The target was a bacterial XXXCH domain-containing protein, or possibly one domain of it.

Target sequence: MDFQTLKGNMDEVFERILDKTNHGEQPELKDAQEFVRLCRLLHMQASEEWAAEAEDFAHLAEKFLQVLKEDDLQESIVIVESLDAAKDYCHRMFSL

Starting nanobody, numbered sequentially along the chain: EVQLVESGGGLVQPGGSLRLSCAASGRTFGIIAMGWFRQAPGKGRELVASIDLDDGRTYYPDSVEGRFTISRDNAKRMVYLQMNSLRAEDTAVYYCAALAVNEDGTSSLYWGQGTQVTVSS

A model of the two together, with the target as the first chain:
């Protein structure tokens, strides 16, 4: 399904980002930009049941990109951890 | 503000076709995707088509795949929904939506007022 393809692409990009921050390294800017693009599309595709959560997730991803462009590695790591937690929450609550 | 105006709704018989149009105006800078949602009585709003305005990629749920087609006319700032092989369950208010990136880097969804589509014998 198109939604599952979008979700799969997001997972692949996020795993690269998470791998970098888990090793204390700056994520690639291209990966952050792609992740934000996919989160925005997910927000648009979200059903009414979880649309508010999808919007919040997209805004957190947008903040991550902003902080990454400012070269703040510590804050980037914190936000990526927050994104990871938010992803797990959505999976548990909405079977995403 | 992004402003969206839908048109083309109406009454159609099962098996018929209808074409919806959406004109974007106002702050159109920053629109990165557009789509169509529908809301039937007593149900939540659901996406039925979207198009990424950068690469032209489209998405459809299974319920309309092969029957609905989204398209764009960049010169006219228009997005269309061609609906073929219409069924009674397609009866709903159809909303145009646009995803736009604000100057602060956040994104927002903007909605039209909706146009009624009724599929009835």

All structures here were modeled, and every effect on binding is a prediction from them, not a measurement.

## Variant 1: G105W/S107L

Under G105W/S107L, predicted affinity fell sharply from that of the starting design. In CDR3, Gly105 had hydrogen-bonded through its backbone to target Arg40, while Ser107 lay against Arg40 and hydrogen-bonded to target His59 and Glu62. The variant had no reliable docked position. Added bulk or the loss of the serine hydroxyl could each have been responsible.

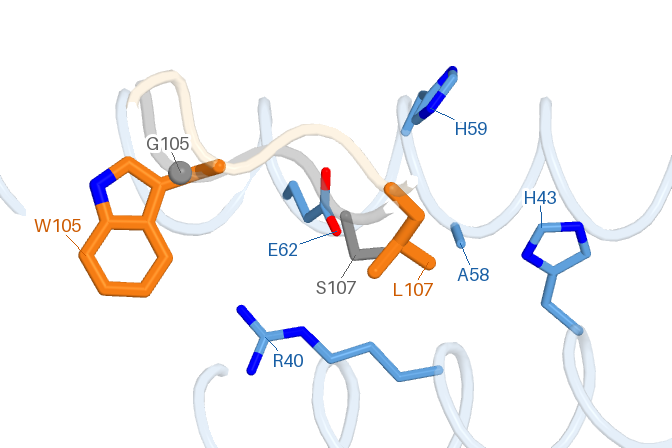
G105W/S107L near target Arg40, His43, His59 and Glu62, with old side chains gray, new ones orange and target residues blue. Each close-up shows one of several predicted models, with close polar atoms joined by dashes; a bond that most other predictions lack is treated as absent in the text.

## Variant 2: Y59N/G105Y/T106N

With Y59N/G105Y/T106N, computed affinity decreased greatly. Tyr59 in CDR2 had rested on target Asp2 and Gln45, Gly105 had bonded to Arg40, and Thr106 had only grazed the target's His59 and Glu62. No convincing complex emerged, so the effects of removing one aromatic ring and adding another could not be separated.

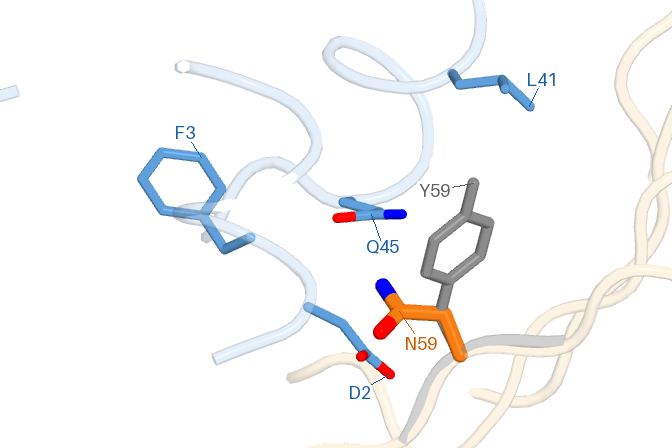
Y59N, overlaid on the earlier pose, with target Asp2, Phe3, Leu41 and Gln45.

## Variant 3: D52H/T58K/V101Q

According to the prediction, D52H/T58K/V101Q made the binder much worse at holding the target. Asp52 in CDR2 had formed a salt bridge with target Arg37, Val101 in CDR3 had packed against Arg40, and Thr58 had no consistent partner. The new placement was uncertain. Removing an acid and adding a lysine plausibly suited this arginine-bearing surface poorly.

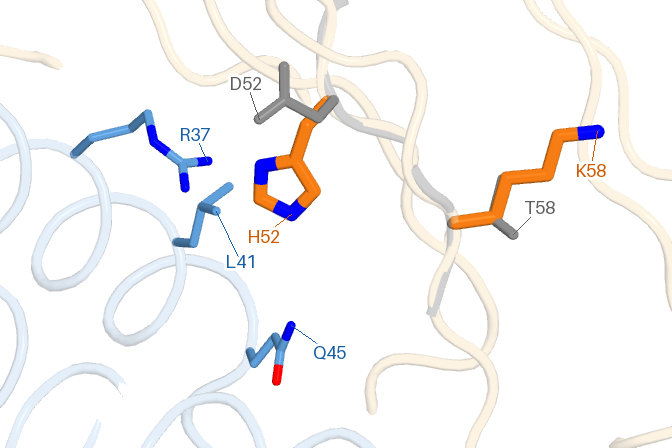
D52H/T58K, overlaid on the earlier pose, with target Arg37, Leu41 and Gln45.

## Variant 4: D52E/G105F

For D52E/G105F, predicted binding went steeply downward, and the model could not place the binder with confidence. Glutamate preserved the charge that had paired with target Arg37, whereas phenylalanine put a ring where glycine had approached Arg40. Position 105 was therefore the likelier problem, though it was not tested alone here.

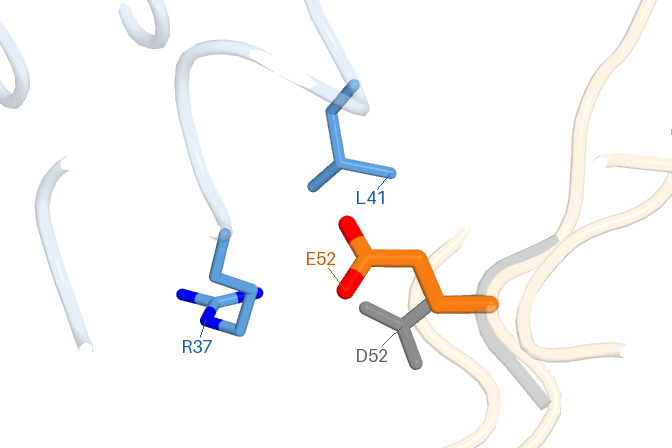
D52E, overlaid on the earlier pose, with target Arg37 and Leu41.

## Variant 5: I32F

Under I32F, modeled affinity dropped far below that of the starting design. Ile32 in CDR1 had packed against target Arg40, and with phenylalanine there was no dependable binding geometry. An aromatic ring can stack on arginine, so the earlier contact did not explain the loss in this sequence background.

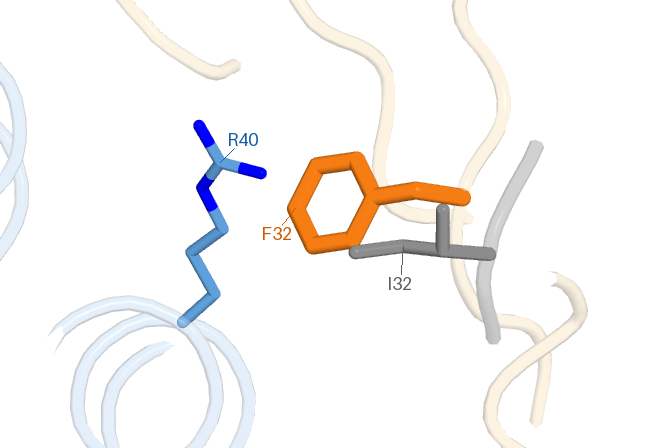
I32F beside target Arg40.

## Variant 6: R57Q/G105Y/L109T

With R57Q/G105Y/L109T, expected affinity decreased greatly, and the docking was again unresolved. Glutamine removed the positive charge of binder Arg57 near target Arg37, which in principle should ease repulsion. However, threonine shortened Leu109, which had covered target His43 and Met44, and tyrosine replaced the glycine bonded to Arg40. Every aromatic at 105 had fared badly, always alongside other substitutions.

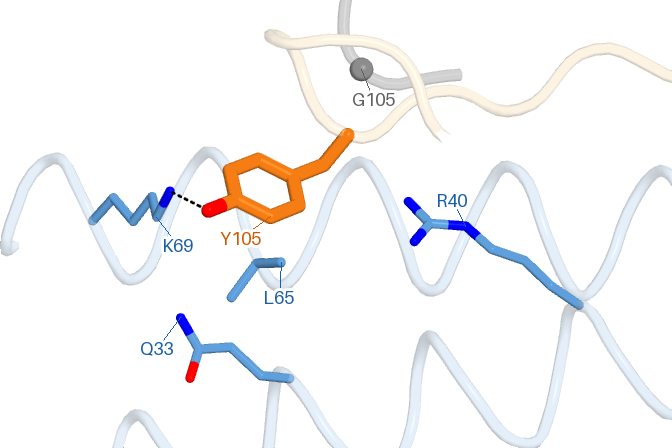
G105Y with target Gln33, Arg40, Leu65 and Lys69.

## Variant 7: Y59T

The prediction was that Y59T made the binder worse at holding the target. The tyrosine had packed against target Asp2 and Gln45, but threonine only brushed Met1 and Gln45. Binder Ser107 also lost its packing on Arg40. A short side chain apparently could not span the gap that the ring had filled, and the starting sequence remained the best design so far.

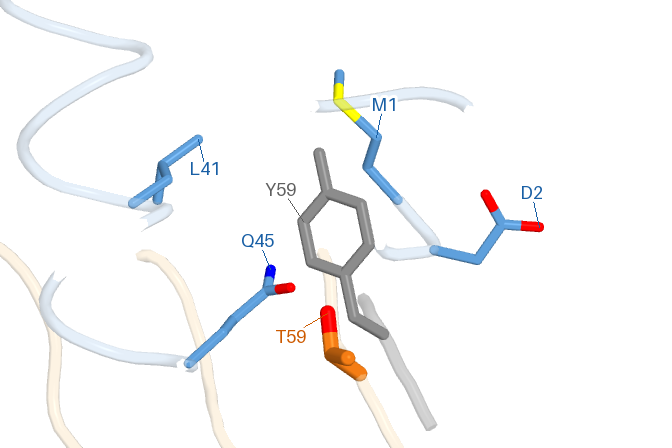
Y59T with target Met1, Asp2, Leu41 and Gln45.

## Variant 8: D52E/D55N

For D52E/D55N, the direction of predicted binding was upward. Glu52 kept the salt bridge to target Arg37 and added packing against Leu41, while residue 55 stayed at the fringe of Arg37. Binder Arg57 also gained contact with target Met1, and binder Leu99 with Met44. The pair may have seated the binder more snugly, though neither substitution could be credited alone. Both were carried forward in the new best design so far.

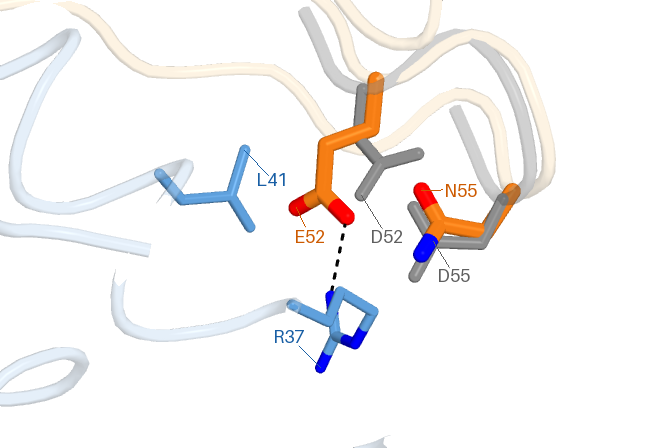
D52E/D55N with target Arg37 and Leu41.

## Variant 9: S50L/N55D

Under S50L/N55D, computed affinity stayed about level with the best design so far. Leu50 in CDR2 packed against target Met44, which serine had hardly reached, and Asp55 had no lasting contact. Binder Tyr59 traded target Gln45 for Leu41, Ile32 lost Arg40, and Thr58 lost a backbone hydrogen bond to target Met1. Gains and losses seemed to cancel, and neither substitution was kept.

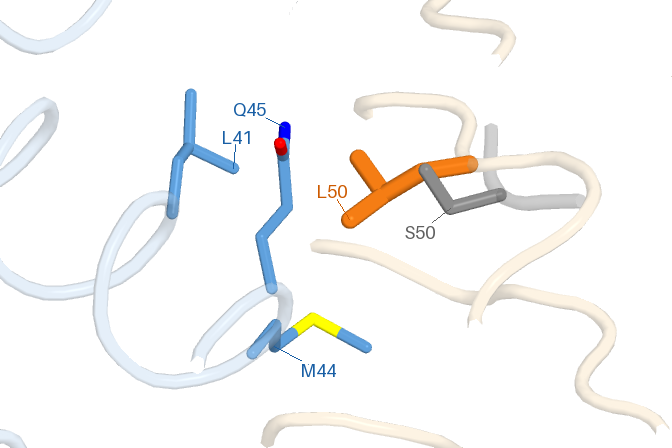
S50L with target Leu41, Met44 and Gln45.

## Variant 10: G35M/A97W

With G35M/A97W, predicted affinity decreased greatly relative to the best design so far. Gly35 in CDR1 and Ala97 in CDR3 had both been in marginal contact with target Met44. Their larger replacements gave no trustworthy complex, perhaps because they filled the space that Met44 needed or disturbed the nanobody's own packing.

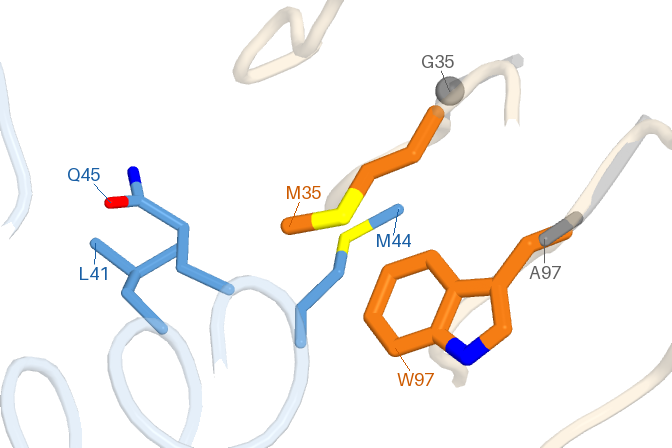
G35M/A97W, overlaid on the earlier pose, with target Leu41, Met44 and Gln45.

## Variant 11: L109K

According to the prediction, L109K made the binder better at holding the target. Like leucine, lysine in this CDR3 position packed against target His43 and Met44, but it also hydrogen-bonded to the backbone of His43, Met44 and Ala46. Carbonyls near the end of a helix often lack partners, which probably made this a good site for an ammonium group. Binder Arg45 gained a backbone-to-backbone hydrogen bond with target Glu48, and Leu99 reached His43. Lys109 joined the best design so far.

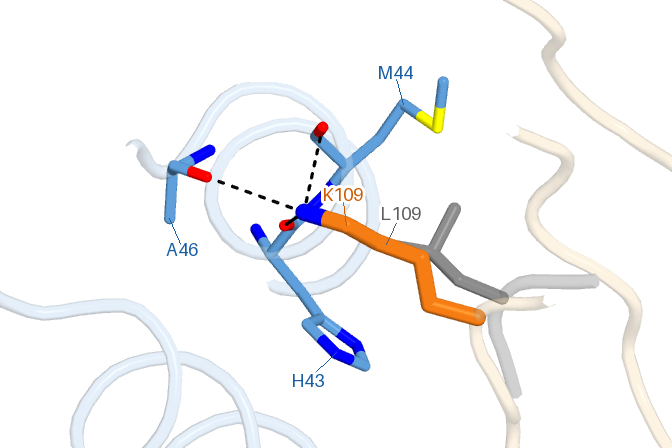
L109K with target His43, Met44 and Ala46.

## Variant 12: G105P

For G105P, modeled binding went downward. Proline retained the backbone hydrogen bond to target Arg40, and neighboring Thr106 gained packing on target His59, but binder Tyr59 lost Asp2. The contacts gave no clear explanation. Together with the aromatic variants, the result suggested that this loop benefits from glycine's small size or backbone freedom, and Gly105 stayed.

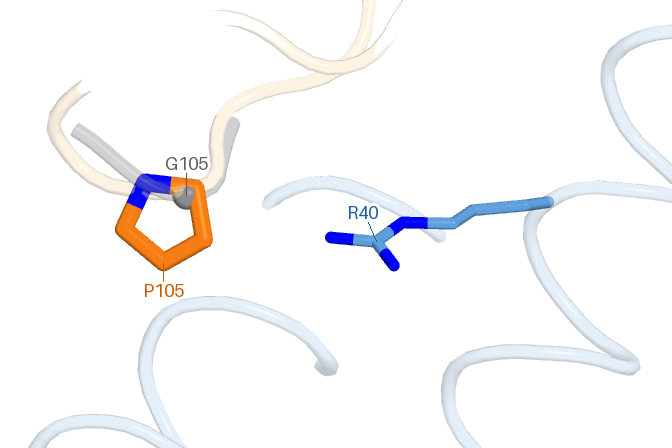
G105P beside target Arg40.

## Variant 13: E52D

Under E52D, predicted affinity hardly moved. Aspartate made the same salt bridge to target Arg37 and the same packing on Leu41 as glutamate. Side-chain length thus seemed to matter little here, and the gain in variant 8 could not simply be assigned to the longer acid. The best design so far kept Glu52.

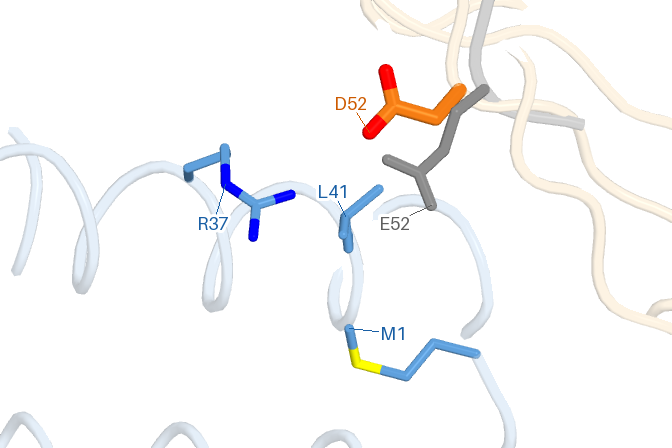
E52D with target Met1, Arg37 and Leu41.

## Variant 14: I32F/D54E/N102E

With I32F/D54E/N102E, computed affinity increased over the best design so far. Phe32 packed against target Arg37, Arg40 and Leu41, where isoleucine had reached only Arg40. Asp54 in CDR2 had been salt-bridged to Arg37, but Glu54 had no stable contact, nor did CDR3 residue 102 before or after. Binder Ser107 gained a hydrogen bond to target His43.

The broader packing and the extra negative charge were both possible contributors. Since I32F alone had fared badly in the starting sequence, its effect appeared to depend on the other residues present. All three substitutions were carried forward.

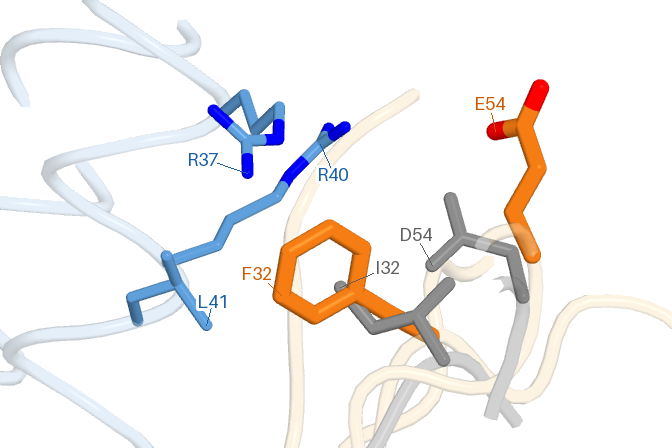
I32F/D54E with target Arg37, Arg40 and Leu41.

## Variant 15: K109M

The prediction was that K109M left the binder far worse at holding the target. Methionine packed against target His43 and Met44 but could not replace lysine's hydrogen bonds to their backbone. Binder Ala33 lost contact with Met44, and Leu99 and Ser107 lost theirs with His43. Lysine had now beaten both leucine and methionine, pointing to its charged tip as the useful feature, and it was retained.

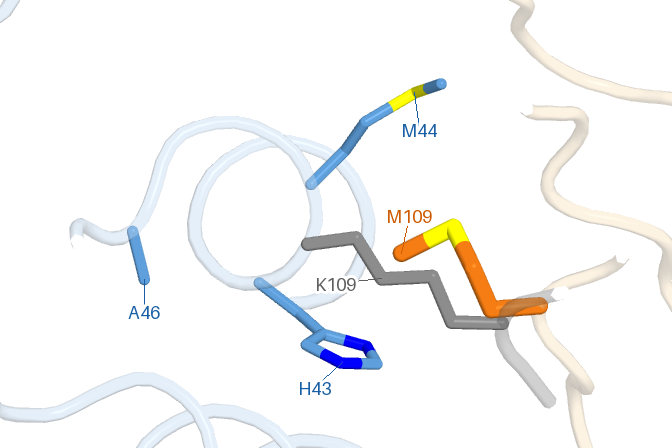
K109M with target His43, Met44 and Ala46.

## Variant 16: S50F

For S50F, predicted binding went sharply downward. Serine had only skimmed target Gln45, whereas phenylalanine pressed against Arg40, Leu41 and Met44, and the binder shifted. New salt bridges linked binder Glu52 and Glu54 to Arg40, and binder Arg57 to target Glu34. However, Phe32 lost Arg37 and Leu41, and Ala33 lost Met44. Leucine had been tolerated here in variant 9, so the larger ring probably levered the binder out of a better fit. Ser50 stayed.

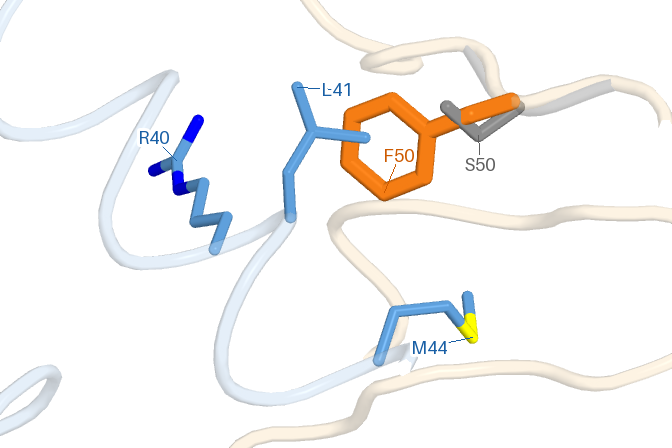
S50F with target Arg40, Leu41 and Met44, the previous binder overlaid on the new pose.

## Variant 17: A33I/G35M

Under A33I/G35M, expected affinity fell a long way, and no credible bound arrangement was found. In CDR1, Ala33 had packed against target Met44 and Gly35 had lain just within its reach. As in variant 10, which shared G35M, crowding around Met44 was a plausible cause, though neither substitution was isolated. Both were discarded.

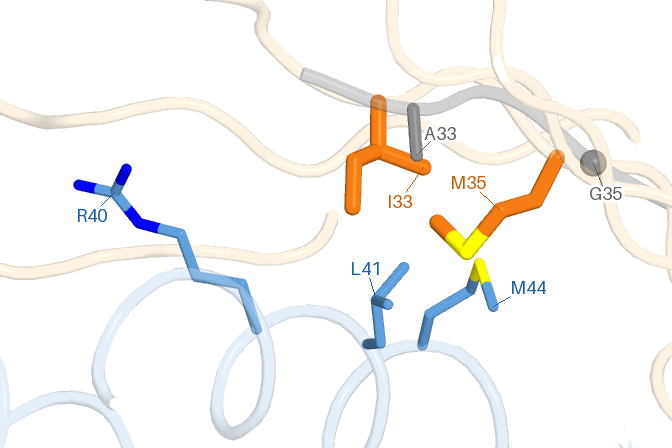
A33I/G35M with target Arg40, Leu41 and Met44.

## The best design and what the target favors

The best design overall was variant 14, carrying I32F/D52E/D54E/D55N/N102E/L109K relative to the start. It had a confidently modeled interface and was predicted to bind far better than the starting nanobody.

Final sequence: EVQLVESGGGLVQPGGSLRLSCAASGRTFGIFAMGWFRQAPGKGRELVASIELENGRTYYPDSVEGRFTISRDNAKRMVYLQMNSLRAEDTAVYYCAALAVEEDGTSSKYWGQGTQVTVSS

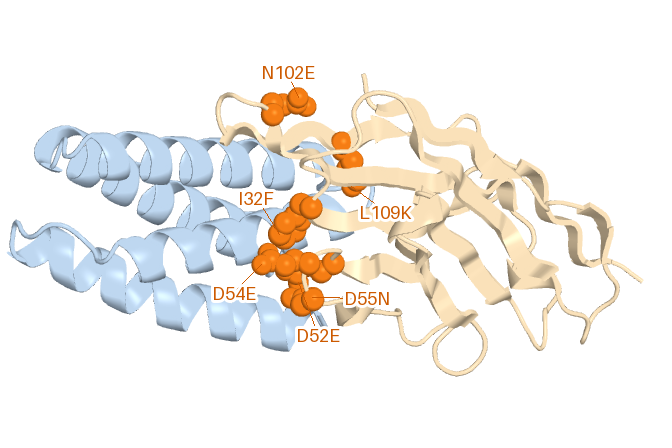
The final complex, with the target pale blue, the binder pale orange and side chains that differ from the start shown as orange spheres.

The predictions favor a binder that covers the target's helical stretch from Arg37 to Gln45. The best-supported choice is lysine at binder position 109, where it can hydrogen-bond to the backbone of target His43 and Met44. They also favor an acid of either length at 52, facing Arg37, and tyrosine at 59, against target Met1, Asp2 and Gln45. Phenylalanine at 32 can cover Arg37, Arg40 and Leu41, but it was favorable only together with other substitutions.

Other contacts persisted without being tested individually. Binder Leu99 and Val101 packed on target Arg40, and Ser107 hydrogen-bonded to target His43, His59 and Glu62. In the framework, Phe37 met target Met44, Leu47 met Gln45, and the backbone of Arg45 bonded to Glu48.

The predictions argue against a purely hydrophobic residue at 109, a short side chain at 59, phenylalanine at 50 and replacing Gly105 with proline or an aromatic. On evidence from combined substitutions only, they also favor keeping binder positions 33, 35 and 97 small, which probably leaves room for target Met44.